Shaping a minibinder against an archaeal tetraphosphatase

The binder covers a surface of strands and loops on an archaeal bis(5'-nucleosyl)-tetraphosphatase (asymmetrical), where tyrosines lie among charged and small residues. Nothing here is tested at the bench: all structures and binding outcomes come from computation.

Target: MVDERSAGAVVFIMSSNGSGKPEYLLLHYTAGHWDFPKGNIEAGETEKEAAAREIREETGIADVEFVEGFRQIISYRYRKARRLVNKEVVLFLARTKTRDVTISHEHIGFAWKDYDEAMKQLTYKNAKSLLEAAAQFMMKKEKQQAA

Starting binder, with 65 residues and three helices: QSLASNLSPDELERRFSEAAGQMDAAAFIKQLRRFMERFGDELRPRFEEILEDNFGAEAVRRFRQ

Folding the sequences together gives this model.
Amino acid sequence: MVDERSAGAVVFIMSSNGSGKPEYLLLHYTAGHWDFPKGNIEAGETEKEAAAREIREETGIADVEFVEGFRQIISYRYRKARRLVNKEVVLFLARTKTRDVTISHEHIGFAWKDYDEAMKQLTYKNAKSLLEAAAQFMMKKEKQQAA
Amino acid sequence: QSLASNLSPDELERRFSEAAGQMDAAAFIKQLRRFMERFGDELRPRFEEILEDNFGAEAVRRFRQ
């Protein structure tokens, strides 16, 4: 059995109009799906080092700040050459102030979308569940800070 | 059709194999057809292998229609 591990993040930026609403970065992958930035964890990297590197490589964004306490795992299986591959993707929550994106060769587009529009655009059910968890986490954190 | 030059066939095959693990056969066939409409059909034999591996011969027959 071959296991693969990737890391990435739900990357968000606060709205430029000062509303306080986050917008989420979605990438349009060449294979046709919309998902968050992520990629394989390389030897010697922590999960956060891999996530930051993949975000920089795929989007040009280098100023991410990881939100403390958010770490989620998406798992799925697929077959290649009749071999079953168990894949895990570790996803963090990352704030940026950089709206400008330079997509990599793996992508055909990007978009900044609010929660509702991102939920419509995301291709996979597990990515939608991750976005819901990220949004709930941010709401919980805002409530704790306001108290 | 410039994206065919941006990723190798092997890299695209890996990406599509991963996608097959995250959606049902009907959705995956739609994604393959949209890709071929946009970028050409050079990967069709590899798509058929991925379909057979992940969804079986019936999915391949549906795709060939």

Edits are always to the binder, and each variant is built on and compared with the running best, initially the starting design.

Q: What does E13K/R14E/Q22L do in the first helix?

A: Predicted affinity is lower. E14 replaces a like-charge approach to target K87 with a salt bridge to K80, but sits near the target's acidic E4. L22 still touches target Y76 and Y124 but cannot keep glutamine's hydrogen bond to Y76, a possible cost. Position 13 has no steady contact either way.

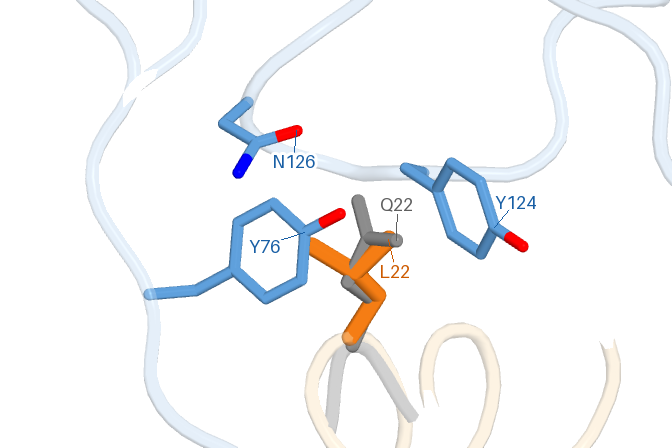
Q22L beside target Y76, Y124 and N126, with the old side chain gray, the new one orange and the target blue. Dashes in these pictures mark polar contacts in a single prediction; the discussion ignores those that don't recur across predictions.

Q: How does F16M/M23I/N54Q fare, spanning the first helix, a loop and the third helix?

A: It scores below the starting design. The edited positions keep their respective target partners, A31, Y124 and R79. Binder S17 loses target Y78, however, and binder D53 loses its hydrogen bond to the target's A81 backbone, suggesting that even conservative swaps can shift the fit.

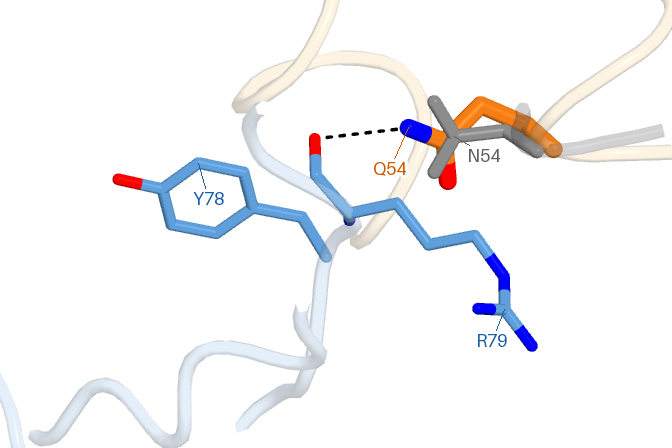
N54Q with target Y78 and R79.

Q: What about L7Q/L12S, in the opening loop and first helix?

A: The pair is predicted to impair binding. L7 rests against target E106, whereas Q7 only grazes that area, and S12 loses leucine's faint touch on target T30. Nonpolar bulk may help seat this end of the binder.

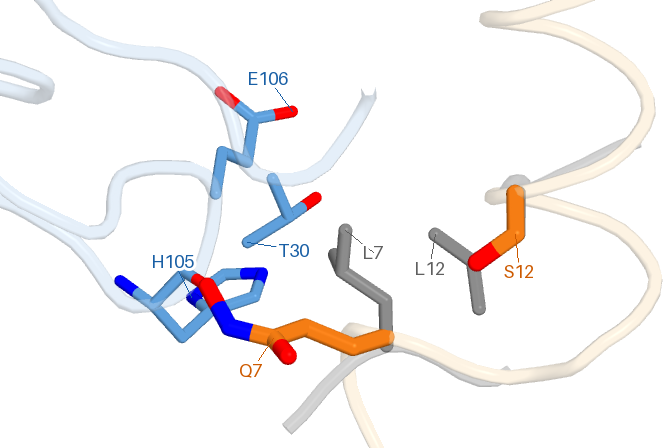
L7Q/L12S with target T30, H105 and E106.

Q: What happens with R15M/S17N in the first helix?

A: Predicted affinity is much higher, and this becomes the running best. R15 forms a salt bridge with target E106; M15 instead lies across target T30, A31 and E106. N17 only brushes target Y78, which serine contacts more firmly. Methionine's flexible, nonpolar chain plausibly suits those small loop residues, though the edits are not separated.

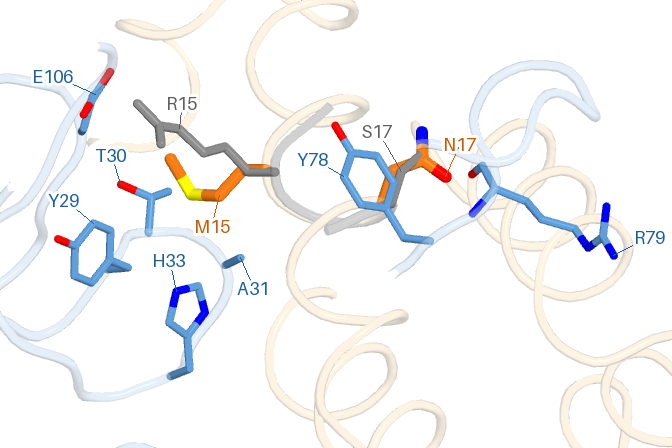
R15M/S17N with target T30, A31, Y78 and E106.

Q: And L7I/Q31M, in the opening loop and second helix?

A: It outperforms the running best in silico, and both edits are kept. I7 retains target T30 and H105 while releasing E106. M31 gives up a backbone hydrogen bond but stays against target A31. Binder E11 gains a hydrogen bond to target H105 and binder M15 reaches target Y29, so the benefit may lie in the overall seating.

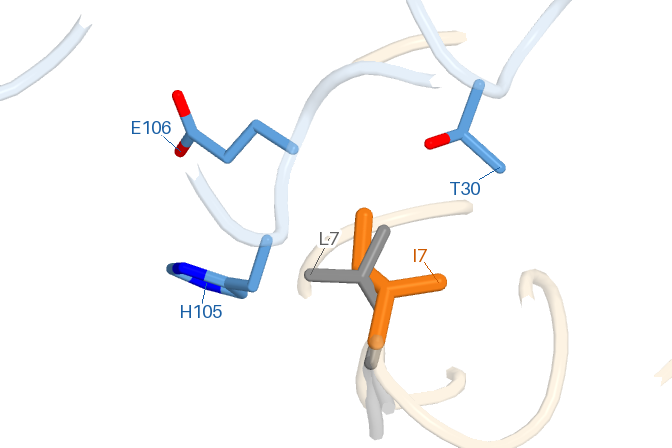
L7I with target T30, H105 and E106.

Q: How does E11K/Q22N change things in the first helix?

A: The variant scores below the running best. K11 trades the hydrogen bond to target H105 for a salt bridge with E106, and binder I7 loses target T30. The shorter N22 keeps the same target partners, Y76, Y124 and now N126. The contacts leave the cause unclear.

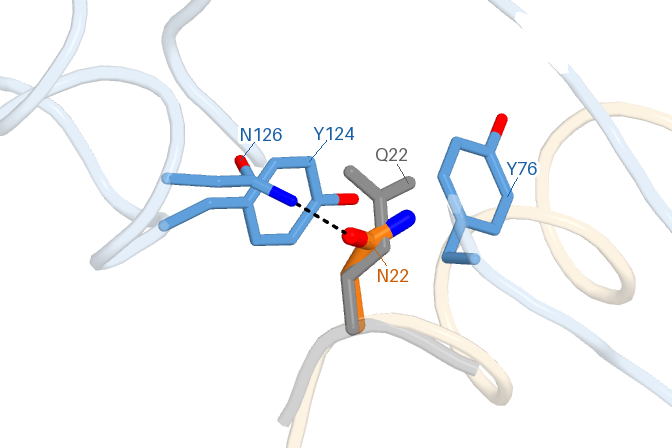
Q22N with target Y76, Y124 and N126.

Q: What comes of A19F/Q22V/N54W, in the first and third helices?

A: It is predicted to impair binding severely. No reliable bound arrangement emerges, so the new contacts are unknown. Beforehand, A19 and Q22 touch target Y124, and N54 touches target R79. Large rings may crowd these sites, and valine cannot make glutamine's side-chain hydrogen bond.

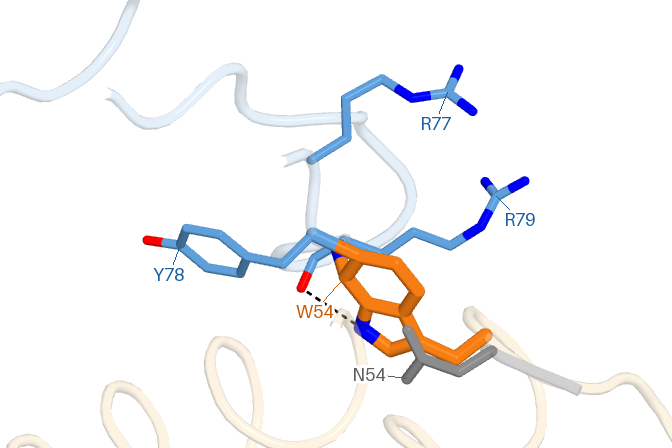
N54W with target R77, Y78 and R79.

Q: Where does E18D/M23F land, in the first helix and following loop?

A: Predicted affinity is lower. D18 keeps glutamate's links to target Y76 and K87 and adds a salt bridge to K38, but loses contact with Y78. F23 adds target T123 to its Y124 contact. Glutamate's reach may matter more than these additions, or the new ring may fit poorly.

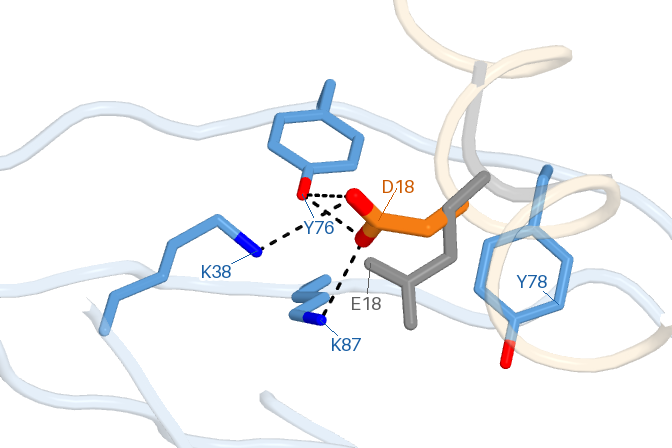
E18D with target K38, Y76, Y78 and K87.

Q: What is the effect of G21N/Q22D at the end of the first helix?

A: It underperforms badly in silico. N21 settles against target Y76, while D22 loses Y76 and hydrogen-bonds to the target's K125 backbone instead of N126. Binder E11 and M15 also lose target H105 and Y29, respectively, hinting that the whole helix shifts.

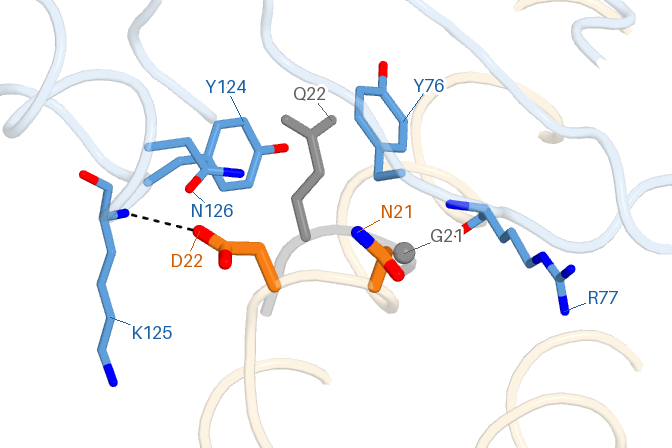
G21N/Q22D with target Y76, Y124, K125 and N126.

Q: How about L12F/M31R/M36I, across the first two helices?

A: This variant scores far below the running best. F12 keeps target T30 but loses A31. R31 also leaves target A31, moving to the G32 backbone and H33, while position 36 stays out of steady contact. Binder I7 and F35 both lose target T30. Added bulk and charge may disrupt the nonpolar cluster around this loop.

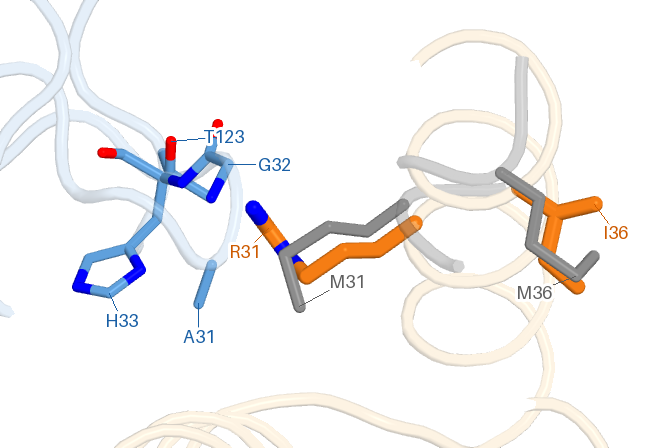
M31R/M36I with target A31, G32 and H33.

Q: What does N6G/R14Q/N17A do in the opening loop and first helix?

A: Predicted affinity is higher, and all three edits carry forward. R14 has no steady partner by now, but Q14 hydrogen-bonds to target Y78 and K80. A17 keeps target Y78 and adds K80, while position 6 still just skims target H105. A neutral amide and a small neighbor plausibly suit this positively charged edge.

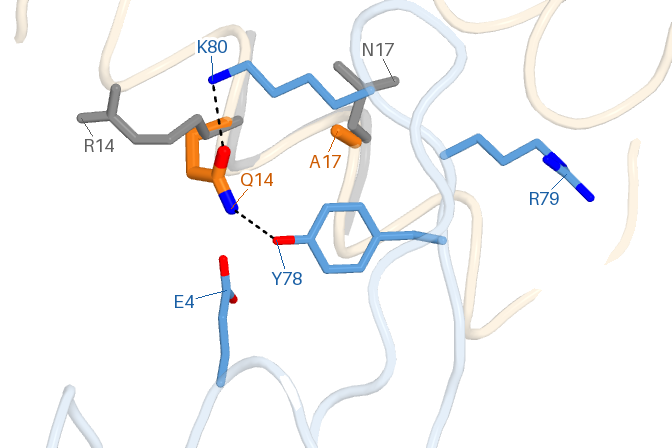
R14Q/N17A with target Y78, R79 and K80.

Q: How does S5A/E11R do in the same loop and helix?

A: Predicted affinity is essentially unchanged, so the running best stays. A5 loses a faint touch on target H105. R11 swaps the H105 hydrogen bond for a salt bridge with target E106, but binder M15 loses target Y29, T30 and H33. Gains and losses may cancel.

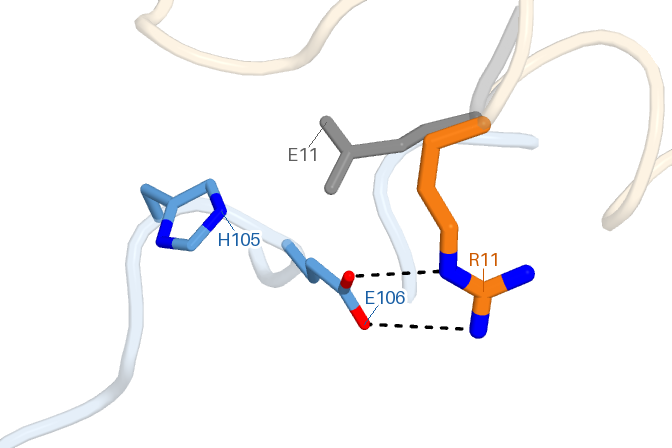
E11R with target H105 and E106.

Q: What follows from I7R/R38M, in the opening loop and second helix?

A: The edits are predicted to impair binding. R7 keeps target T30 but loses H105, as does binder E11. M38 drops arginine's light contact with target H28 and I108. The loosened hold on H105 is a possible cause.

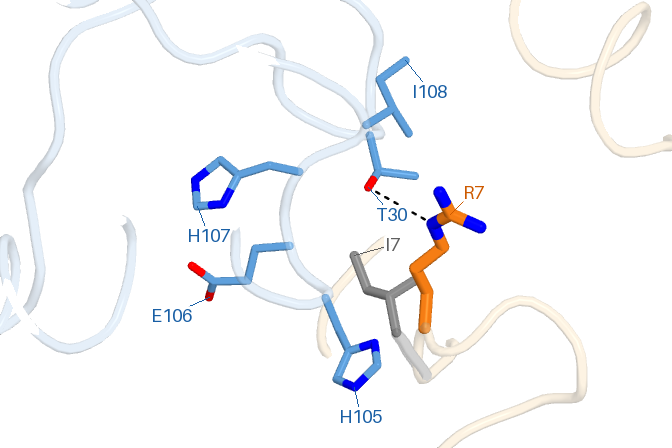
I7R with target T30, H105 and E106.

Q: And F47Q/E49N in the third helix?

A: It scores about level with the running best and is not kept. Neither position steadily touches the target before or after, which may explain the tolerance despite some contact shifts elsewhere.

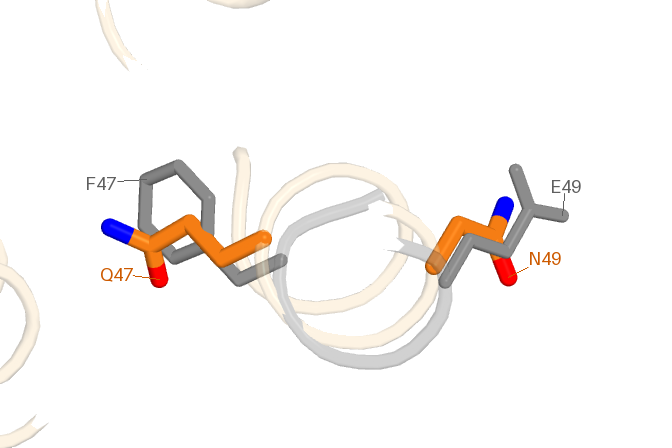
F47Q/E49N, with no target residue close enough to draw.

Q: What about S2P/E11R/M15Q, near the binder's beginning and in the first helix?

A: It performs comparably in silico, leaving the running best in place. Position 2 has no steady contact, and R11 again pairs with target E106. Q15 keeps target Y29 and replaces methionine's nonpolar contacts at T30, A31 and E106 with hydrogen bonds to their backbone. This pocket apparently accepts a long neutral side chain, polar or not.

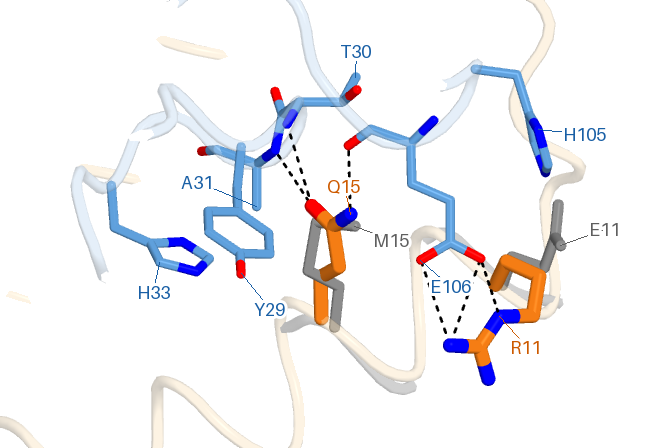
E11R/M15Q with target Y29, T30, A31 and E106.

Q: How does E11R/E42Q fare, in the first helix and a later loop?

A: Predicted affinity holds about steady, and neither edit is kept. Position 42 makes no lasting contact. R11 bridges to target E106 while binder M15 loses target T30 and H33, again suggesting an even trade.

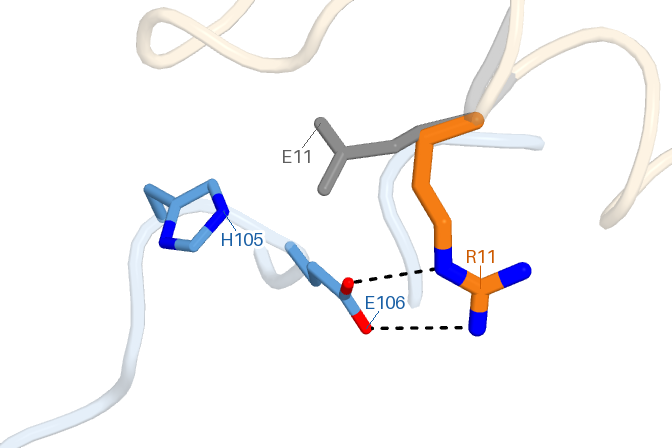
E11R with target H105 and E106.

The overall best carries N6G/L7I/R14Q/R15M/S17A/Q31M. Its predicted affinity is much higher than the start's, and its interface is modelled with confidence.

Final binder: QSLASGISPDELEQMFAEAAGQMDAAAFIKMLRRFMERFGDELRPRFEEILEDNFGAEAVRRFRQ

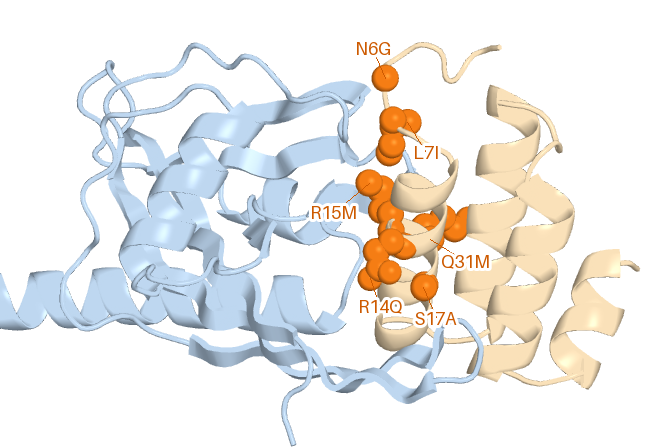
The final complex, with the target pale blue, the binder pale orange and side chains that differ from the start as orange spheres.

So what does this target want? Because the edits come in groups, single-position preferences remain inferences. Around the target's T30, A31 and H105, the predictions favor nonpolar binder residues: I7, L12, F16, M31 and F35. Position 15 suits a long neutral chain, methionine or apparently glutamine, while position 11 tolerates glutamate or arginine.

Along the target's Y76 to K80 strand, they favor a neutral hydrogen-bonding Q14, a small A17 and an E18 long enough to reach both Y78 and K87. Binder Q22 spans target Y76, Y124 and N126, with binder M23 alongside, and every variant replacing Q22 has lower predicted affinity. Binder D53 and N54 hydrogen-bond to the target backbone from R79 to R82.

The predictions argue against polar replacements at binder position 7, and cast doubt on large rings at 12, 19, 23 and 54 and on arginine at 31. They also caution against chasing salt bridges at the expense of close fit: no variant that adds one scores above the running best.